# Mutating a minibinder against a DUF309 domain-containing protein

The target was a DUF309 domain-containing protein.

Target sequence: MYHKAYIQFLIHFHSDYDYFECHEVLEEHWKIKPRGEREQHWVGLIQIAVALYHHRRSNWNGAERMMRSALFILQNEKQHIEALGLEYSKLLLLLEERLYIIQNHDSYTTLFLPFADLNLEHQCIQLCKTEGLPWKETSSTPSEDIIHKHSRRNREDVINERDIQLQKRKQR

Starting binder sequence: GEDEEDFVFNNPEIIEAFDDFLETKDIEKFKKKFTNPDEIKKIILSDKDFKVNPDDLDKVAKQVIELLKFFFPGLDDEQ

Structure prediction before any mutation:
Amino acid sequence: MYHKAYIQFLIHFHSDYDYFECHEVLEEHWKIKPRGEREQHWVGLIQIAVALYHHRRSNWNGAERMMRSALFILQNEKQHIEALGLEYSKLLLLLEERLYIIQNHDSYTTLFLPFADLNLEHQCIQLCKTEGLPWKETSSTPSEDIIHKHSRRNREDVINERDIQLQKRKQR
Amino acid sequence: GEDEEDFVFNNPEIIEAFDDFLETKDIEKFKKKFTNPDEIKKIILSDKDFKVNPDDLDKVAKQVIELLKFFFPGLDDEQ
């Protein structure tokens, strides 16, 4: 059984290509554990999504550095990635190929994670079908709101929440 | 803003620090430099292309740190 946050990450990653939400849902999950106990494979997966977010926007410096960091993290995470139902060796190969594409400033194309557990992919397909979402469709472009989502969120809510967290840290 | 994002991903000192981290794997050196508002302010003030009103410097430095944490989630995993 897979965590709901991981399923939501997979759905966004393969259905609407909302890499900002991929980052948000996995970061929230990653932070459930106390500091010092948080697992790095979640950070590696987040950084894949963030790299693709930048690649699609032609932010070459950000895309390259995020992909290199994701590869650095994931090269020691075989057991965790396999426990997440992904084909580890193929994943690393796809990420290295994407890094080469980014370094050459070649155009963004979609990237699909390599499923080793086909029951996991089937579960994601069924959830997408229930919600009327496509799965691995490449015939349409995500909306401008999705592509630039970090700029179009309500920053007031995000800033206020982070300010509260900063104040709590200072009072410790 | 997009101006802060452009600064974070195009500022030579920030780029060099990312490259140093990727070569040395020293996350603590990177965290110490890029979660400290005073260090970020120094980088902002030295940048010829990123113009910040002095009255906004503290606010912009905090925004830059939040962008760095957004793009590098490992920066939040403090001891």

All structures and effects on binding described here came from computed models of the complex, and none was measured.

## 1. F70W

The F70W mutation, in helix 5 of the binder, was predicted to enhance affinity for the target. The original phenylalanine lay against target F20 and H23, with a backbone hydrogen bond to H23. Tryptophan kept these contacts, reached target V50 and H150, and added hydrogen bonds to target H23 and E24.

An indole offers both a broader ring and an NH donor, which probably suited this partly nonpolar, partly polar site. Although binder D76 lost its salt bridge to target K31, the variant became the incumbent, the best design so far and the basis for the next step.

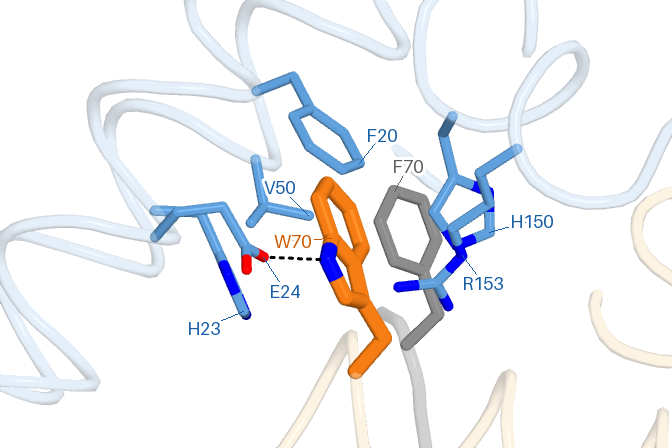
Close-up of F70W, with the old side chain in gray, the new one in orange, and target F20, H23, E24, V50, H150 and R153 in blue. Only one of the repeated predictions is pictured each time, with dashes for its possible hydrogen bonds; the text follows the consensus of the predictions, so the two can differ.

## 2. L22K and E78R

Bearing L22K in helix 2 and E78R in the C-terminal loop, the binder was predicted to bind far less strongly. Its L22 had rested against target R68 and S69, while E78 only grazed target R38. The variant could not be placed reliably on the target, so its contacts were unknown. A lysine beside target R68 or an arginine beside target R38 could be repelled, but the effects were not separated. Both mutations were discarded.

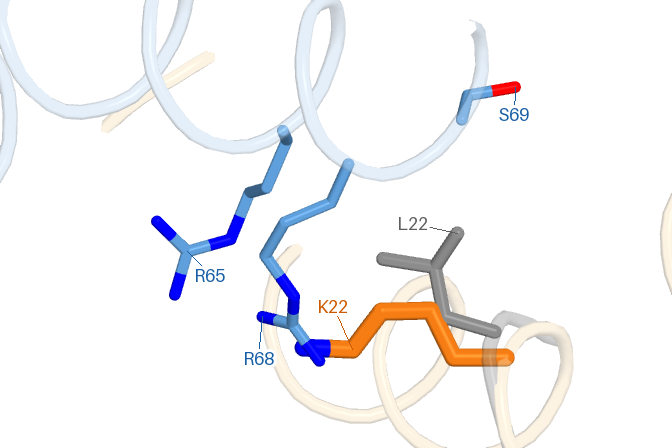
L22K near target R65, R68 and S69, with the variant superimposed on the incumbent's pose.

## 3. L22Y and Q63R

With L22Y in helix 2 and Q63R in helix 5, modelled binding was reduced. Tyrosine retained leucine's contacts with target R68 and S69, touched R65, and hydrogen-bonded to the target backbone at R65 and S69. Binder Q63 had hardly reached target D157, whereas arginine lay against target V158. The binder also shifted on the target, perhaps to accommodate the larger side chains. New contacts did not guarantee a better fit, and the incumbent stood.

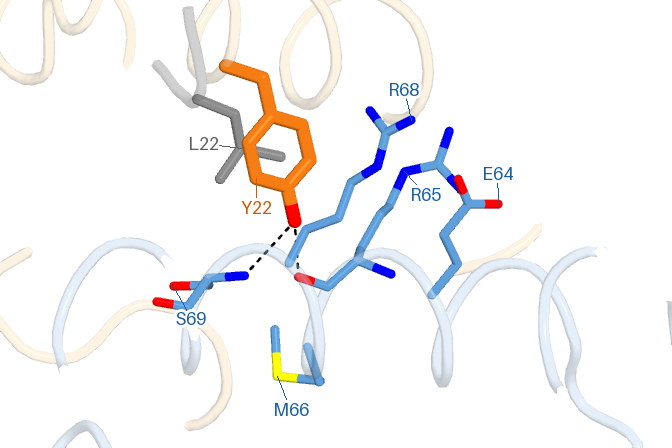
L22Y beside target E64, R65, M66, R68 and S69.

## 4. K59E

The K59E mutation in helix 5 was essentially neutral for predicted affinity. Lysine had no stable partner, while glutamate formed a salt bridge with target R162. Elsewhere, binder F18 gained contact with target M66, but binder F71 and F72 lost their packing against target V50 and M66, respectively. These changes may have cancelled out, and K59 was retained.

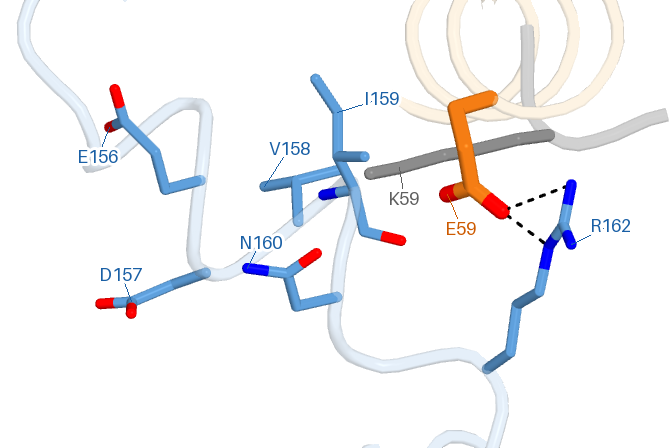
K59E with the target stretch from E156 to N160 and target R162.

## 5. G74E

Bearing G74E in the loop after helix 5, the binder was expected to bind more strongly. Glycine had only brushed target W30, and glutamate made similarly faint contact with target W30, Q40, V43, Q47 and I73. The clearer gains lay elsewhere: binder I15 settled against target N61 and R65, and the backbone of binder F71 hydrogen-bonded to target Q47.

Replacing glycine restricts backbone freedom, so the benefit may have come indirectly from a better-positioned loop. The design carrying F70W and G74E became the incumbent.

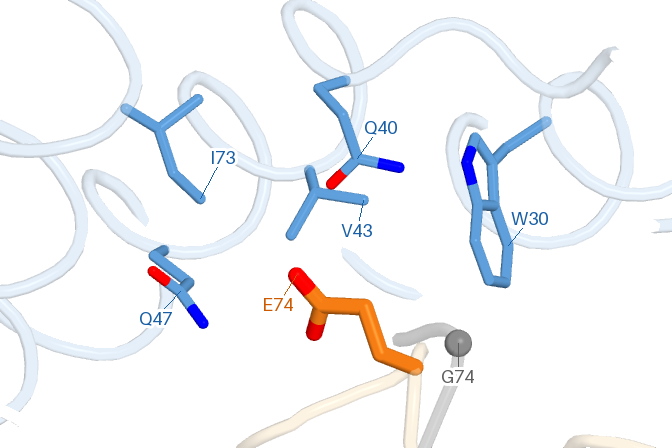
G74E among target W30, Q40, V43, Q47 and I73.

## 6. K59E

With K59E applied to the new incumbent, predicted binding was maintained. Here the helix 5 lysine skimmed target D163, and glutamate found no lasting partner. The salt bridge from step 4 did not recur, suggesting that it was not a dependable pairing. The mutation was set aside.

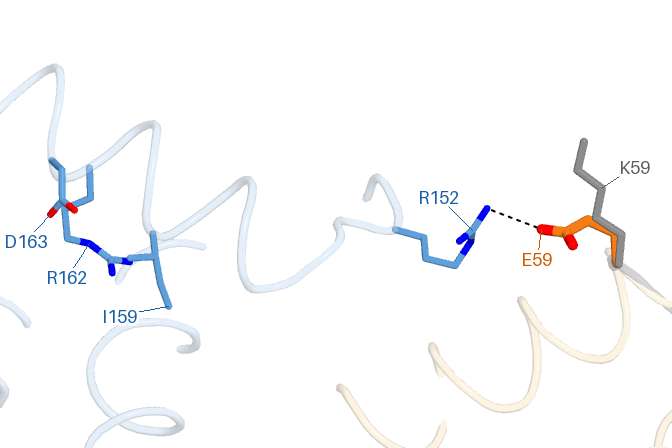
K59E shown with target R152, I159, R162 and D163.

## 7. E66K

The E66K mutation in helix 5 left computed affinity about the same. Neither glutamate nor lysine engaged the target consistently, which probably explained why a charge reversal mattered so little. Hydrogen bonds appeared between binder E5 and target H54, and between binder D77 and the backbone of target G36, without an overall gain. The incumbent was kept.

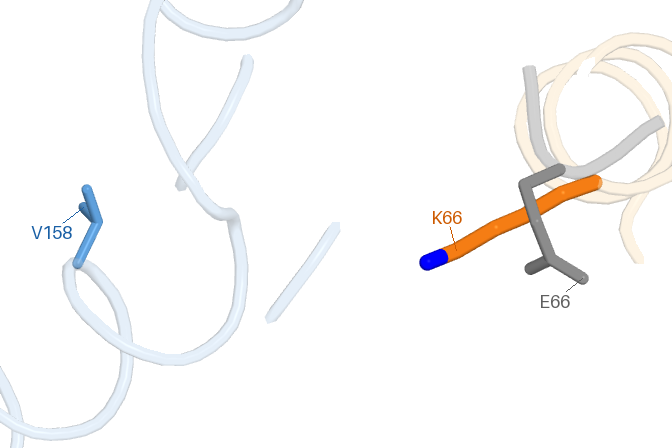
E66K in the vicinity of target V158.

## 8. L22F and L67F

Carrying L22F in helix 2 and L67F in helix 5, the binder was predicted to bind much more weakly. Its L22 had fitted against target R65, R68 and S69, and L67 had made only glancing contact with target S151. No trustworthy bound arrangement emerged for the variant. Rigid rings may have been hard to accommodate where leucines had sat, but either mutation could have been responsible, and neither was carried forward.

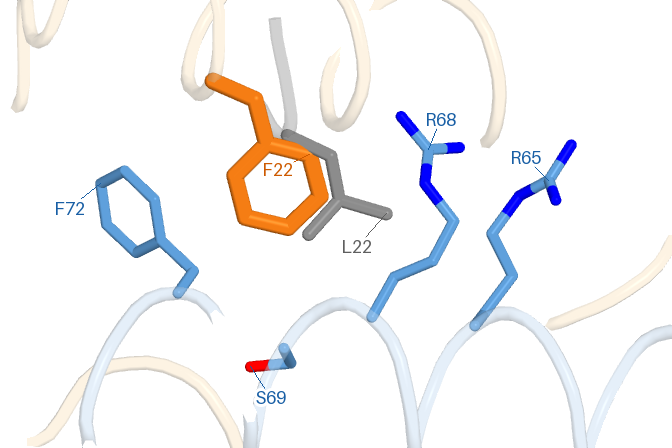
L22F with target R65, R68, S69 and F72.

## 9. E2D

With E2D in helix 1, binding was expected to stay about level. Glutamate had formed a salt bridge with target R152. The shorter aspartate paired with target R57 instead and hydrogen-bonded to target S151. The nearby arginines apparently let an acidic residue exchange partners at little cost or benefit. The incumbent kept E2.

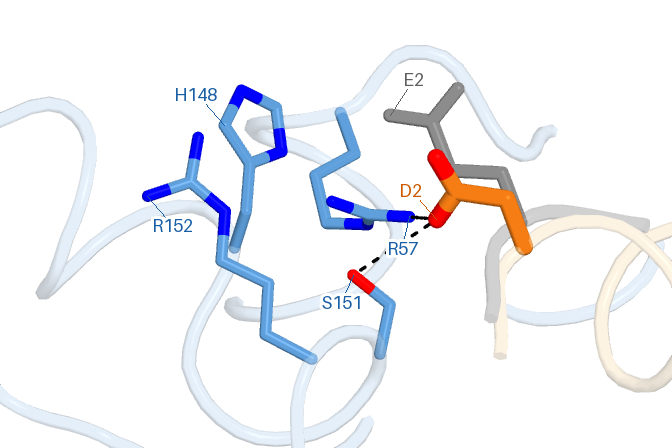
E2D near target R57, H148, S151 and R152.

## 10. E66N

The E66N mutation was predicted to be neutral for affinity. It removed a negative charge from helix 5, but asparagine, like glutamate, had no persistent contact with the target. This agreed with step 7, where the position also contributed little, and the incumbent remained.

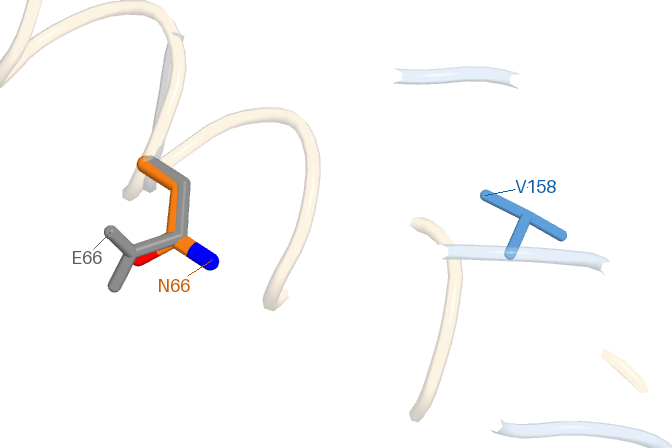
E66N shown alongside target V158.

## 11. W70F and E74F

Bearing W70F in helix 5 and E74F in the following loop, the binder bound less strongly in the model. Phenylalanine at position 70 still lay against target F20 and H23 and also touched H150, but it lost target V50 and the side-chain hydrogen bonds to target H23 and E24. Position 74 remained only loosely in touch with the target, and binder L22 lost contact with target R65.

Hydrogen bonds gained by binder N10 and D77 did not compensate. Step 1 made the removal of tryptophan a plausible cause, although E74F may have contributed. Both mutations were dropped.

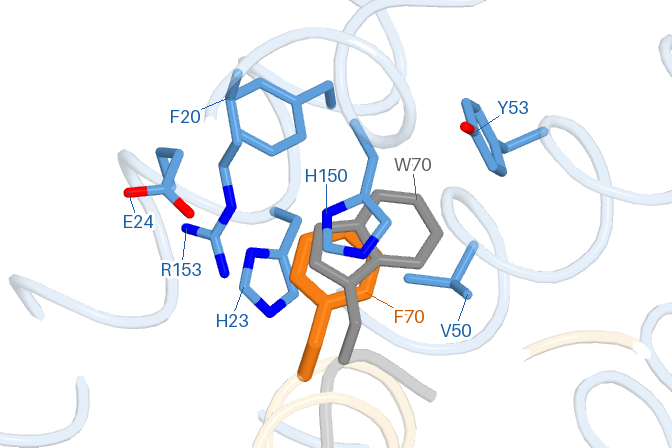
W70F surrounded by target F20, H23, E24, V50, Y53, H150 and R153.

## 12. E66D

With E66D applied, computed binding was essentially unchanged. The mutation shortened the helix 5 side chain while preserving its charge, and neither acid held on to the target. With no interaction made or broken there, little effect was to be expected, and the incumbent stayed in place.

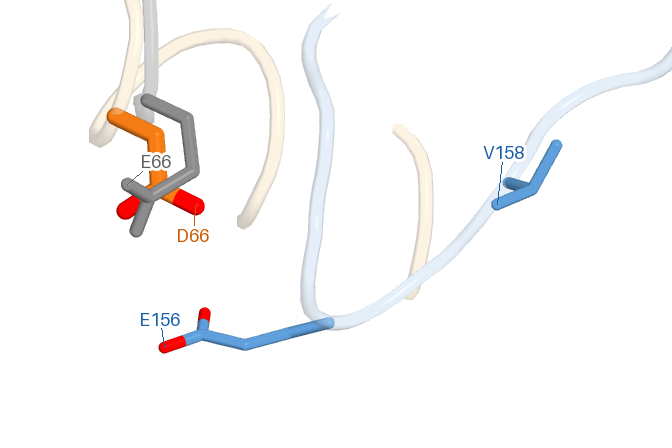
E66D with target E156 and V158.

## 13. F18Y

The F18Y mutation in helix 2 reduced predicted affinity. Both rings leaned on target R65, and the added hydroxyl found no hydrogen-bond partner on the target. Nearby, binder I15 lost its packing against target N61 and R65, although binder E5, N10 and D77 gained hydrogen bonds. The longer side chain may have disturbed the seating of helix 2 without offering an interaction in return. The mutation was rejected.

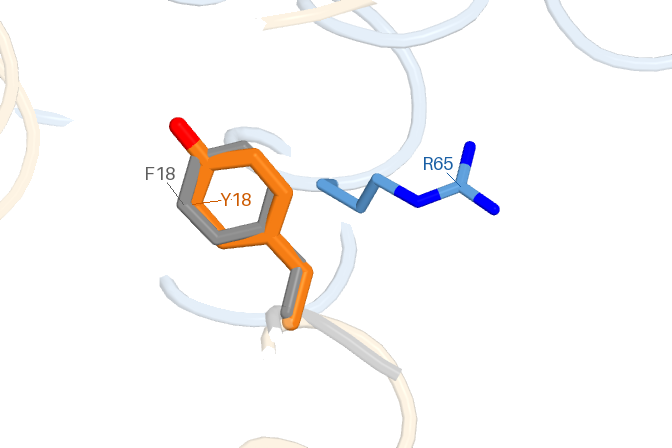
F18Y next to target R65.

## 14. F18H and E66K

Bearing F18H in helix 2 and E66K in helix 5, the binder was predicted to bind far more strongly. Histidine preserved phenylalanine's packing against target R65 and added a hydrogen bond to it. Lysine, replacing an unengaged glutamate, formed a salt bridge with target D157.

The surroundings adjusted too. Binder F9 gained packing against target R65 and M66, and binder N10 hydrogen-bonded to target N61. In exchange, binder F9 lost its backbone hydrogen bond to that asparagine, I15 lost contact with it, and L22 no longer touched target R65.

E66K alone had been neutral on this same incumbent in step 7, so F18H appeared necessary for the gain, perhaps because a compact polar ring suited the arginine better than phenylalanine or tyrosine did. Histidine was never tested alone, however, and the mutations may have cooperated. Both joined F70W and G74E in the new incumbent.

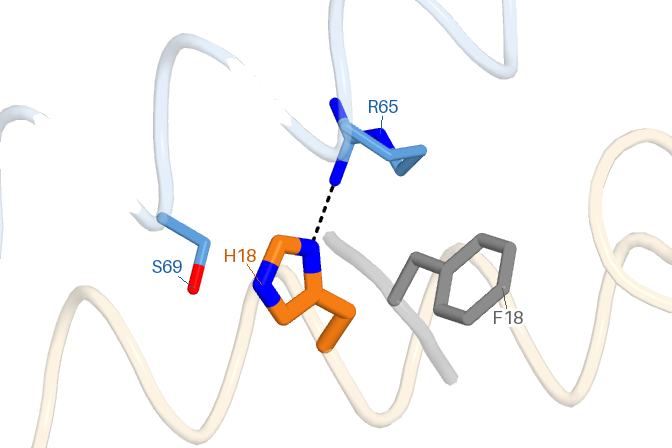
F18H beside target R65 and S69.

## 15. E5L

With E5L in helix 1, binding was predicted to weaken. Glutamate had lain against target H54 and formed a salt bridge with target R57, whereas leucine touched only target H150. In helix 5, binder Q63, L67 and F71 also lost contact with target V158, N154 and H150, respectively. A nonpolar side chain could not replace the charge pairing, which may have helped seat the wider interface. The incumbent kept E5.

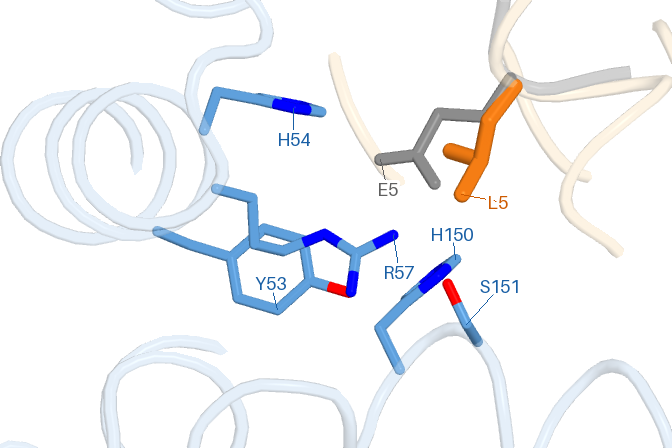
E5L among target Y53, H54, R57, H150 and S151.

## 16. G1Q

The G1Q mutation at the binder's N-terminus made little difference to modelled affinity. Glycine had lightly touched target S151, N154 and R155, and glutamine merely grazed R155. Binder L67 lost contact with target N154 at no evident cost. The chain end seemed too loosely engaged to profit from this side chain, and G1 was retained.

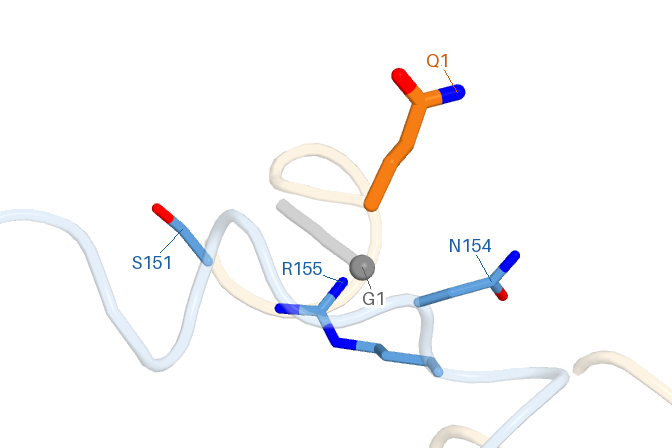
G1Q near target S151, N154 and R155.

## 17. K59E

Bearing K59E, the binder was expected to bind with about the same strength. In this incumbent, the helix 5 lysine rested against target E161 and R162, close to the arginine's like charge. Glutamate removed that repulsion but made no stable contact, and binder Q63 and L67 parted from target V158 and N154. Lost packing may have offset any electrostatic relief, and the mutation was not adopted.

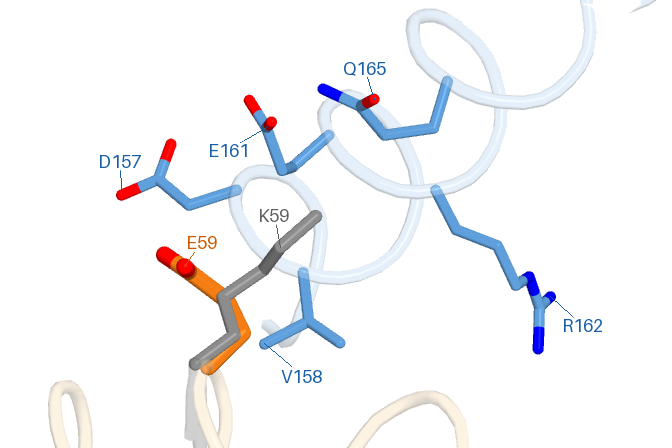
K59E with target D157, V158, E161, R162 and Q165.

## The resulting design

The best design overall was the incumbent from step 14, carrying F18H, E66K, F70W and G74E. It was predicted to bind far more strongly than the starting binder, and its interface was modelled with confidence.

Final binder sequence: GEDEEDFVFNNPEIIEAHDDFLETKDIEKFKKKFTNPDEIKKIILSDKDFKVNPDDLDKVAKQVIKLLKWFFPELDDEQ

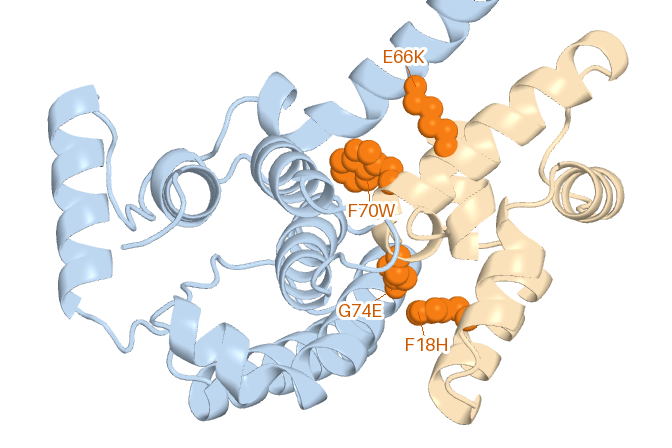
The whole final complex, with the target in pale blue, the binder in pale orange, and the side chains that differ from the start as orange spheres.

## What this target wants from a binder

The predictions favored an aromatic center with well-placed polar groups. At binder position 70, tryptophan outperformed phenylalanine, covering target F20, H23, V50 and H150 while hydrogen-bonding to H23 and E24. Binder F9, F71 and F72, which were never varied, supplied further packing around target V50, H54 and M66. In the adjoining loop, glutamate was preferred to glycine at position 74, and in the final model it hydrogen-bonded to target Q47.

Against target R65, the favored residue was a small, hydrogen-bonding histidine at binder position 18, accompanied by a lysine at position 66 that reached target D157. The models also favored keeping an acid at binder position 5, opposite target R57. Binder E2, D19, D56 and D76 likewise paired with target arginines.

The predictions argued against leucine at binder position 5 and tyrosine at position 18. Leucine remained the safest choice at position 22, since every variant that replaced it fared worse, though each also carried a second mutation. The single mutations tried at binder positions 1, 2, 59 and 66 offered little, even when they created a salt bridge. Overall, the models favored adding polar interactions while keeping the central packing in place.